User: The target is a YqzH-like protein from Bacillaceae.

Target sequence: MERNLVKKMIRNCFVQYQHNVESVPLSEEEYEKMAEEVSKVVAQDPASDVFDVVNDVVYEYLSKW

Starting antibody Fv, each chain numbered sequentially: VH: EVQLQQSGADLVKPGASVKLSCTASGFTSTNLYIHWVKQRPEQGLEWIGRIHLEYINIKYDPKFQGKATITTDTSSNTAYLQLSSLTSEDTAVYYCASYGFGTLFAFGYWGQGTSVTVSS VL: DIQMTQSPASLSASVGETVTITCRASGNIKSRLAWYQQKQGKSPQLLVYSASRLADGVPSRFSGSGSGTQYSLKINSLQPEDFGSYYCQHSYNSPLTFGGGTKLEIK

Predicted starting complex, target first:
């Protein structure tokens, strides 16, 4: 899984929820942490759908807001 | 204003196919999911599946595999639902839906529904 | 796949009463649950997301609660416009299944 593609998917998921990346105070470290979590889940379960995993990671982040 | 506009009602014969459309307007890109939901007369809601319009990532409820085919026109923010080998069990209203802004994967936007009637 | 068991299937109540509708998930859905209202002949409308968060414009007499596998929608002081059908839905994983629905009728 290419790390920059996963980061793009994460950003697009935030945009879908009307969160501009610039208006949400996310650091590159936070994006990297999310991308690492996605990659870890996909590696542990190769049958997983990466889009579902990305949505899950973003959901967990947004739910604490 | 965000809107999901669906195609008009259909009366079809058993064994035929039908293709329904759902066009999203008021979105600035193809970065969105369109979901399809079935409701038979005086029955509940059933999730059929979804498509991400930009990535063309498609998921179905297994109950609709082989019955439903979801596609998109990559140029027009339009999703399609094709139903094949129609029977009386396919008589229903079919909704499209998308996530609401800020609603954490809940369907905040719904189309008006398309009525499909399969006559004998 | 996660199944949603919604109860009751139908309910009669008077204006001013308080009612509660429940949904049970067959597995932990981590509060990723929505409630919808559907009036006769209309599209569903979102009431509650994330189990307990009200959608914009929804009156405060509606409230959602629950976690894990057990969830409830409470409607305090029923109004004439509250009669219709109610559905829960989880968004934990595909398929995004709905509960069987609850038809709320005027007594």
């Amino acid at each position: 899984m290419e790390r920059n593609l996963v980061k793009k998917m994460i950003r697009n998921c935030f945009v879908q929820y009307q969160h501009n990346v610039e208006s949400v105070p996310l650091s590159e470290e936070e994006y990297e942490k999310m991308a690492e979590e996605v990659s870890k889940v996909v590696a542990q379960d190769p049958a997983s759908d990466v889009f579902d995993v990305v949505n899950d990671v973003v959901y967990e982040y947004l739910s604490k807001w | 204003e965000v809107q999901l506009q669906q195609s008009g009602a259909d009366l079809v014969k058993p064994g035929a196919s039908v293709k329904l459309s759902c066009t999203a307007s008021g979105f600035t890109s193809t970065n969105l999911y369109i979901h399809w939901v079935k409701q038979r007369p005086e029955q509940g809601l059933e999730w059929i599946g979804r498509i991400h319009l930009e990535y063309i990532n498609i998921k179905y409820d297994p109950k609709f595999q082989g019955k439903a085919t979801i596609t998109t026109d990559t140029s027009s923010n339009t999703a399609y639902l094709q139903l094949s080998s129609l029977t009386s069990e396919d008589t229903a209203v079919y909704y499209c839906a998308s996530y609401g802004f800020g609603t954490l994967f809940a369907f905040g936007y719904w189309g008006q529904g398309t009525s499909v009637t399969v006559s004998s | 796949d996660i199944q949603m068991t919604q109860s009751p299937a139908s309910l009669s109540a008077s204006v001013g009463e308080t009612v509660t509708i429940t949904c049970r998930a067959s597995g932990n859905i981590k509060s990723r649950l929505a409630w919808y209202q559907q009036k006769q002949g209309k599209s569903p409308q979102l009431l509650v997301y994330s189990a307990s968060r009200l959608a914009d414009g929804v009156p405060s007499r509606f409230s959602g609660s629950g976690s894990g596998t057990q969830y409830s929608l409470k409607i305090n002081s029923l109004q004439p416009e509250d009669f219709g059908s109610y559905y829960c839905q989880h968004s934990y994983n595909s398929p995004l299944t709905f509960g069987g629905g609850t038809k709320l009728e005027i007594k």

Expert: Every structure and outcome here is a computed prediction about the interface, not a measurement.

User: The first mutant combines heavy-chain p.Tyr33Glu, p.Phe101Tyr and p.Leu104Arg with light-chain p.Arg32Lys. Tyr33 grazes target Gln16, Phe51 and Asn55; Phe101 meets target Gln18; Leu104 rests against target Tyr59 and Leu62. Arg32 contacts target Tyr59 and forms salt bridges with target Asp56 and Glu60. What is your verdict?

Expert: Very unfavourable; predicted binding falls sharply, so the start remains the working design. No reliable complex emerges. Placing a charge against hydrophobic target residues may be costly, but the four swaps cannot be separated.

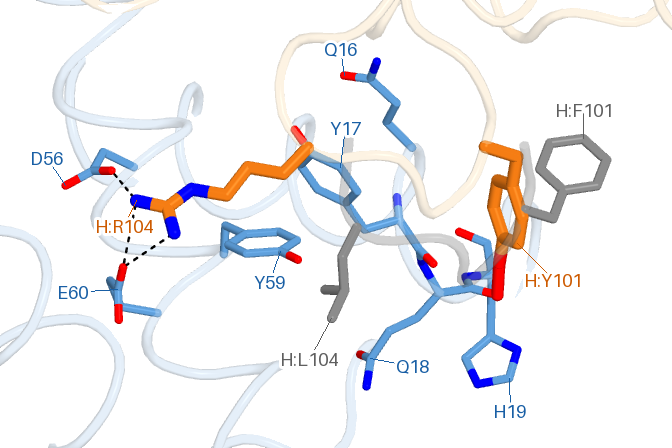
Heavy-chain p.Phe101Tyr and p.Leu104Arg near target Gln18 and Tyr59, with old side chains gray, new ones orange and target residues blue. Each close-up shows one of several predicted models, with close polar atoms joined by dashes; the text follows the consensus of the predictions, so the two can differ.

User: Take heavy-chain p.Asn31Tyr, p.Leu32Tyr, p.Tyr55Trp and p.Asn57His. Asn31 and Tyr55 hydrogen-bond to target Asn12, Leu32 brushes target Gln16, and Tyr55 and Asn57 contact target Phe51. Does binding drop?

Expert: No, it is predicted to climb, and this becomes the working design. Tyr31 lies against target Asn12 and Val15, Trp55 spans target Leu5, Lys8 and Phe51, and positions 32 and 57 keep their contacts. Broader aromatic coverage of the helical surface may outweigh the lost hydrogen bonds.

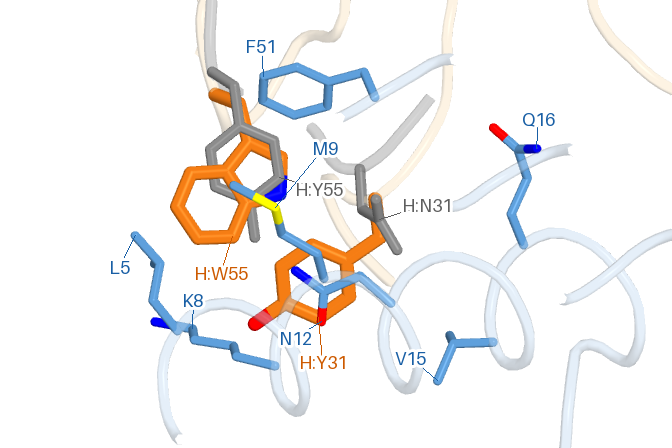
Heavy-chain p.Tyr55Trp and p.Asn31Tyr with target Leu5, Lys8, Asn12, Val15 and Phe51.

User: Heavy-chain Lys59 pairs with target Asp49 and Asp52, while Phe101 skims target Gln16 and Tyr17. Is binding better with p.Lys59His and p.Phe101Asn?

Expert: No, worse in the prediction. His59 replaces two salt bridges with a hydrogen bond to target Asp49, Asn101 makes only glancing contact, and heavy-chain Trp55 leaves target Lys8. Either swap could be responsible.

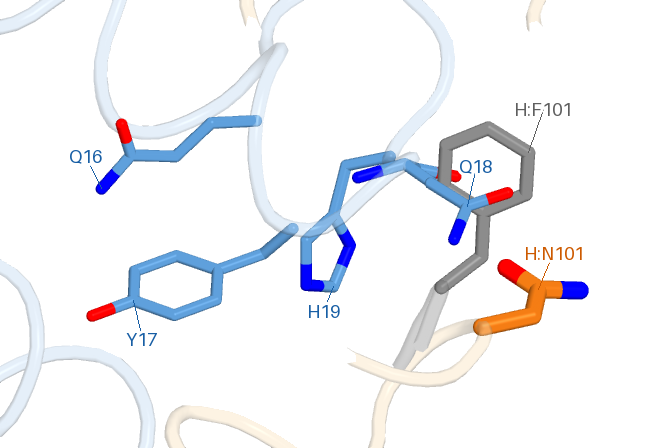
Heavy-chain p.Phe101Asn beside target Gln16, Tyr17, Gln18 and His19.

User: Consider heavy-chain p.Arg50Gly with light-chain p.Arg32Pro and p.Arg53Asp. Arg50 pairs with target Asp52, Arg32 with target Asp56 and Glu60, and Arg53 hydrogen-bonds to target Ser63's backbone. Is stronger binding predicted?

Expert: No, it appears weaker. Those polar links all vanish, though Pro32 retains contact with target Tyr59. Removing positive charge opposite an acidic surface is a likely cause.

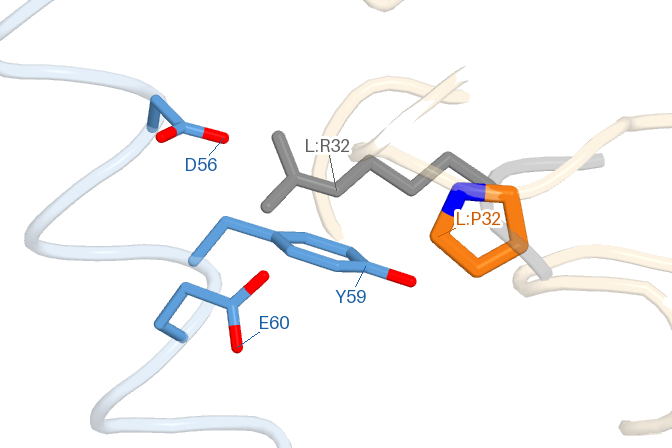
Light-chain p.Arg32Pro with target Asp56, Tyr59 and Glu60.

User: Heavy-chain Tyr32 brushes target Gln16, and His57 sits against target Phe51. Would p.Tyr32Leu with p.His57Val impair recognition?

Expert: Yes, recognition is predicted to suffer. Both new residues contact the same partners, and the heavy chain gains links to target His19 and Asn12, but its Lys59 loses the salt bridge to target Asp52. These mixed changes offer no clear explanation.

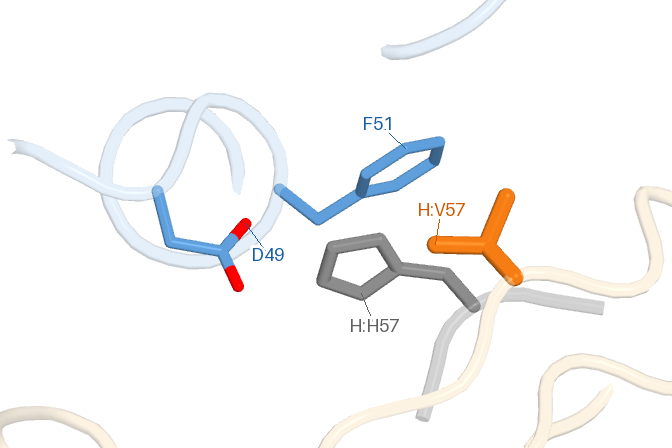
Heavy-chain p.His57Val near target Asp49 and Phe51.

User: Heavy-chain His57 meets target Phe51, Gly102 grazes target Tyr17, and Leu104 nestles among target Tyr17, Tyr59 and Leu62. Classify the effect of p.His57Phe, p.Gly102Ser and p.Leu104Phe.

Expert: Predicted binding is greatly decreased, with no dependable placement on the target. All three swaps add bulk, so crowding is plausible, particularly where the CDR-H3 loop meets the target's tyrosines.

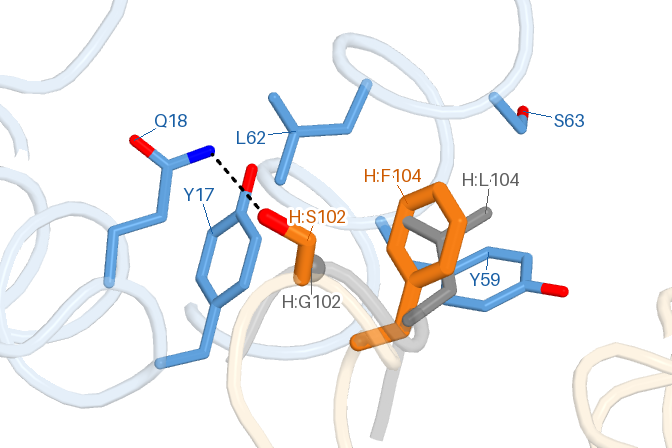
Heavy-chain p.Leu104Phe and p.Gly102Ser near target Tyr17, Tyr59 and Leu62.

User: Heavy-chain Tyr99 lies against target Gln16, and Leu104 against target Tyr17, Tyr59 and Leu62. How would you rate p.Tyr99His with p.Leu104Val?

Expert: Strongly unfavourable; predicted binding plunges, and the complex is again too uncertain to inspect. Arginine, phenylalanine and valine at 104 all accompany this result, suggesting that leucine's shape matters, although none is a lone swap.

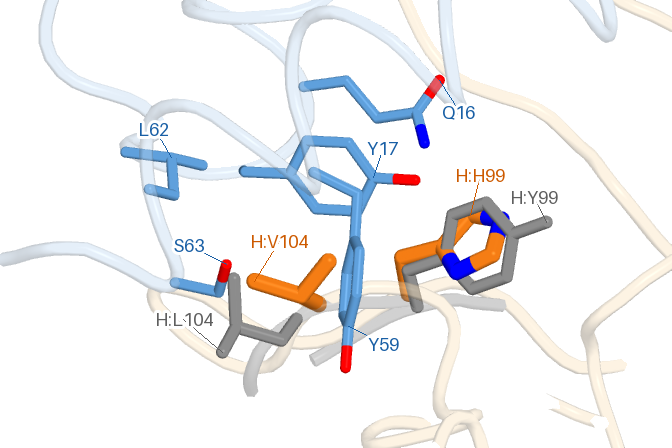
Heavy-chain p.Leu104Val and p.Tyr99His near target Gln16, Tyr17, Tyr59 and Leu62.

User: Heavy-chain Trp55 covers target Leu5, Lys8 and Phe51, while light-chain Tyr92 has no lasting target contact. Does binding drop with p.Trp55Tyr and p.Tyr92Leu?

Expert: No, it holds about steady in the prediction, and the working design is unchanged. Tyr55 keeps target Phe51 and regains the hydrogen bond to target Asn12, perhaps offsetting its smaller footprint. Leu92 also makes no lasting contact, and heavy-chain Tyr31 loses target Val15.

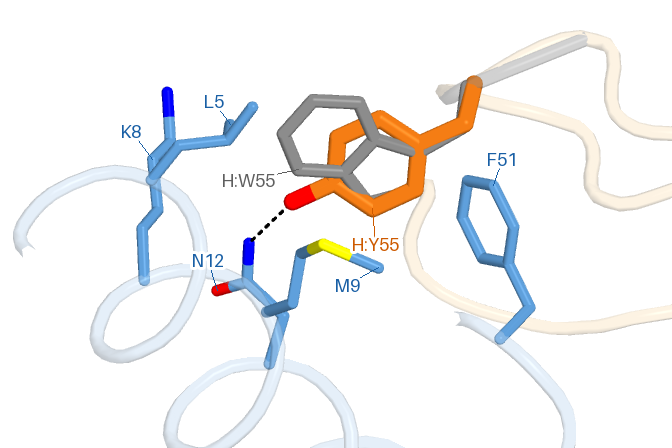
Heavy-chain p.Trp55Tyr with target Leu5, Lys8, Asn12 and Phe51.

User: Heavy-chain Tyr33 contacts target Gln16, and Arg50 pairs with target Asp52. Do p.Tyr33Gly and p.Arg50His improve binding?

Expert: No, it is predicted to worsen. Gly33 scarcely reaches its partner, and target Asp52 loses its salt bridges to both heavy-chain 50 and Lys59. Light-chain Asn93 and Ser94 engage that aspartate instead, but apparently cannot make up for the missing charge pairs and ring.

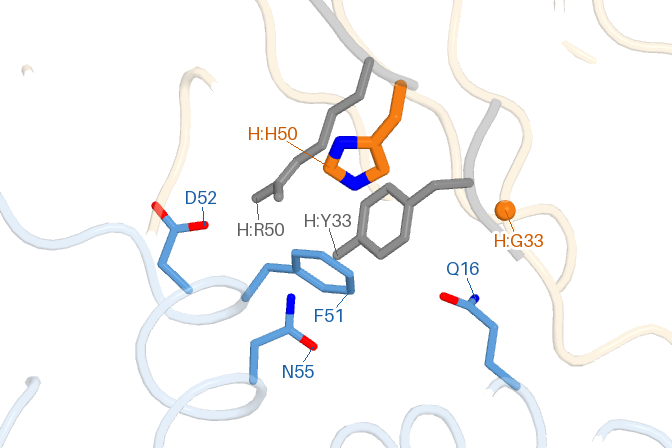
Heavy-chain p.Tyr33Gly and p.Arg50His with target Gln16, Phe51, Asp52 and Asn55.

User: Heavy-chain Ser29 skims target Val15, and Tyr31 rests on target Asn12 and Val15. Is stronger binding expected with p.Ser29Val and p.Tyr31Asp?

Expert: No, it looks weaker. Val29 finds target Val21, but Asp31 only grazes target Asn12 and Gln16. A short, charged side chain probably covers this helix poorly, though contacts also shift elsewhere in both chains.

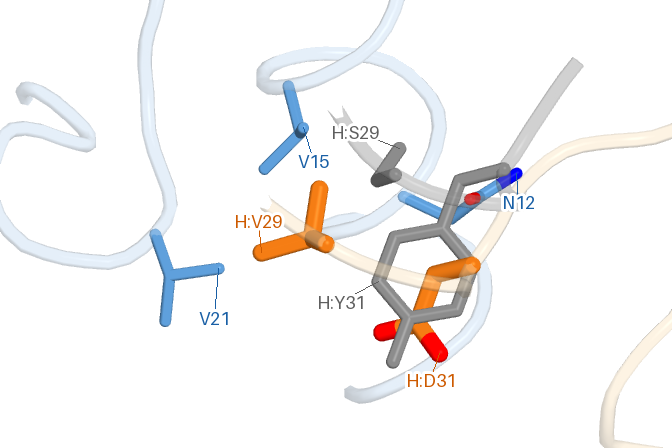
Heavy-chain p.Tyr31Asp and p.Ser29Val with target Asn12, Val15 and Val21.

User: Heavy-chain Tyr33 touches target Gln16, and Lys59 pairs with target Asp49 and Asp52. The claim is that p.Tyr33Phe with p.Lys59His impairs recognition. True?

Expert: Not true; predicted recognition improves, making this the working design. Phe33 settles against target Phe51, its backbone hydrogen-bonding to target Gln16. His59 hydrogen-bonds to target Asp49, which also gains a salt bridge from heavy-chain Arg50. Dropping the hydroxyl may suit the hydrophobic Phe51 ring. His59 also appears in an earlier, weaker mutant, so the accompanying swap evidently matters.

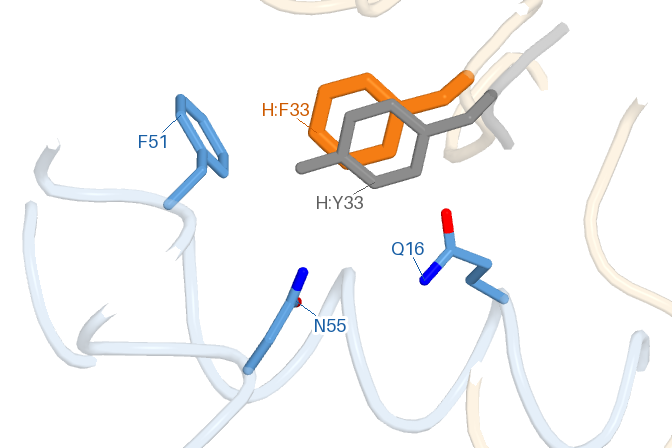
Heavy-chain p.Tyr33Phe with target Gln16, Phe51 and Asn55.

User: Heavy-chain Glu54 brushes target Lys8 and Asn12, heavy-chain Phe107 has no stable target contact, and light-chain Ser31 grazes target Tyr59. How do you classify p.Glu54Asp, p.Phe107Met and p.Ser31Asn together?

Expert: Predicted binding is increased, and all three join the working design. Asn31 makes a backbone hydrogen bond to target Tyr59, Asp54 stays marginal, and Met107 remains out of contact. Since that bond uses the backbone and some heavy-chain contacts disappear, a subtle repositioning of the loops may be responsible.

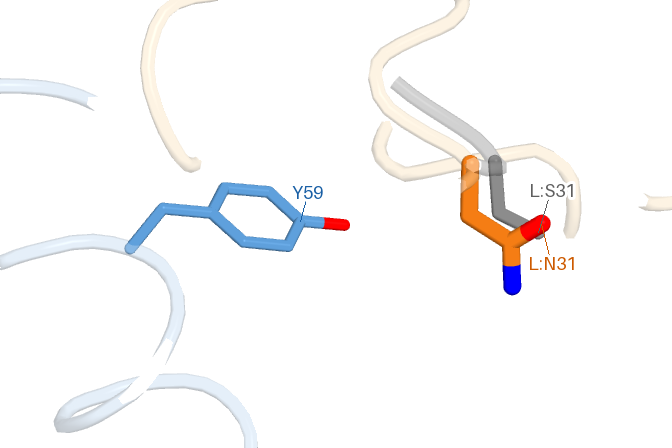
Light-chain p.Ser31Asn beside target Tyr59.

User: Heavy-chain Trp55 now covers target Leu5, Lys8, Met9 and Phe51. His57 contacts target Phe51 and hydrogen-bonds to target Asp49. What is the verdict on p.Trp55Tyr with p.His57Asn?

Expert: Very unfavourable; predicted binding drops steeply. Both keep target Phe51 and Tyr55 hydrogen-bonds to target Asn12, but their other contacts go, as do several elsewhere. Tyr55 is tolerated in the earlier mutant that retains His57, so losing histidine may matter more, although the background differs.

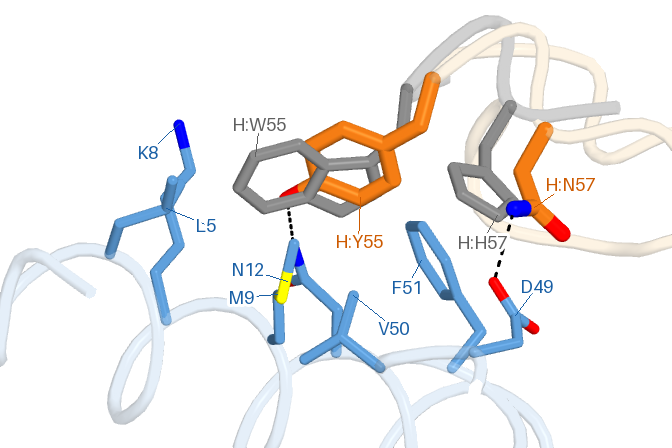
Heavy-chain p.Trp55Tyr and p.His57Asn with target Leu5, Lys8, Met9, Asn12, Asp49 and Phe51.

User: Heavy-chain His57 links target Asp49 and Phe51, and light-chain Asn93 touches target Asp52. Does binding fall with p.His57Gln and p.Asn93Thr?

Expert: Yes, predicted binding falls a long way. Gln57 keeps only target Phe51, Thr93 hardly reaches target Asp52, and heavy-chain Arg50 loses its salt bridge to target Asp49, despite some gains elsewhere. Histidine's compact, polar ring may be especially suited to an aspartate neighbouring an aromatic residue.

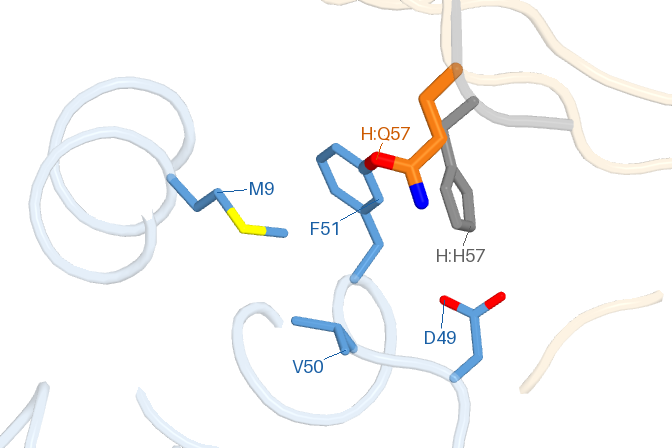
Heavy-chain p.His57Gln near target Asp49 and Phe51.

User: Heavy-chain Ser29 and Tyr32 lightly touch target Val15 and Gln16, respectively. Is binding better with p.Ser29Glu and p.Tyr32Asn?

Expert: No, the prediction is much worse. Glu29 loses contact and Asn32 stays marginal, while heavy-chain Thr28 and Gly102 lose hydrogen bonds to the backbones of target His19 and Tyr17. The swapped positions may support loop shape rather than grip the target directly.

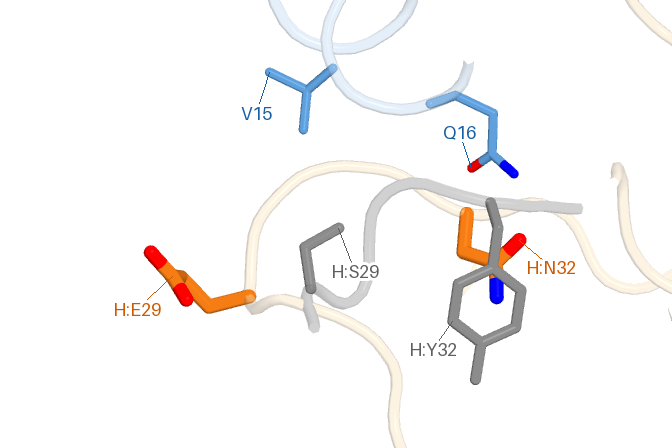
Heavy-chain p.Tyr32Asn and p.Ser29Glu near target Val15 and Gln16.

User: Which design comes out best overall?

Expert: The working design, carrying heavy-chain p.Asn31Tyr, p.Leu32Tyr, p.Tyr33Phe, p.Glu54Asp, p.Tyr55Trp, p.Asn57His, p.Lys59His and p.Phe107Met, plus light-chain p.Ser31Asn. It is predicted to bind far better than the start, with moderate confidence in its interface.

Its sequence: VH: EVQLQQSGADLVKPGASVKLSCTASGFTSTYYFIHWVKQRPEQGLEWIGRIHLDWIHIHYDPKFQGKATITTDTSSNTAYLQLSSLTSEDTAVYYCASYGFGTLFAMGYWGQGTSVTVSS VL: DIQMTQSPASLSASVGETVTITCRASGNIKNRLAWYQQKQGKSPQLLVYSASRLADGVPSRFSGSGSGTQYSLKINSLQPEDFGSYYCQHSYNSPLTFGGGTKLEIK

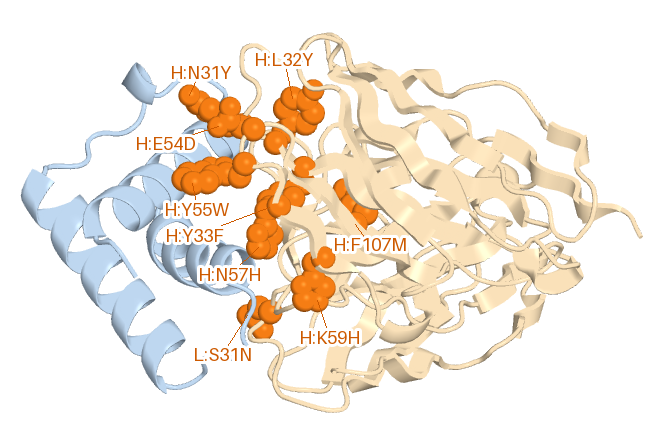
The whole final complex, target pale blue and binder pale orange, with side chains that differ from the start as orange spheres.

User: What does this target want from a binder?

Expert: The predictions favour rings around target Phe51, supplied by heavy-chain Phe33, His52, Trp55 and His57, and heavy-chain Tyr31 over target Asn12 and Val15. Heavy-chain Leu104 and Phe105 provide hydrophobic contact around target Tyr59, while heavy-chain Tyr99 and Gly102 meet target Gln16 and Tyr17.

For the acidic residues, they favour positive charges and hydrogen-bond donors: heavy-chain Arg50 for target Asp49 and Asp52, heavy-chain His57 and His59 for target Asp49, and light-chain Arg32 for target Asp56 and Glu60.

They argue against removing those arginines, replacing heavy-chain Leu104 or His57, stripping the rings from heavy-chain 31 to 33, or adding acidic residues to that loop. Because every mutant combines swaps, each single-position preference remains an inference.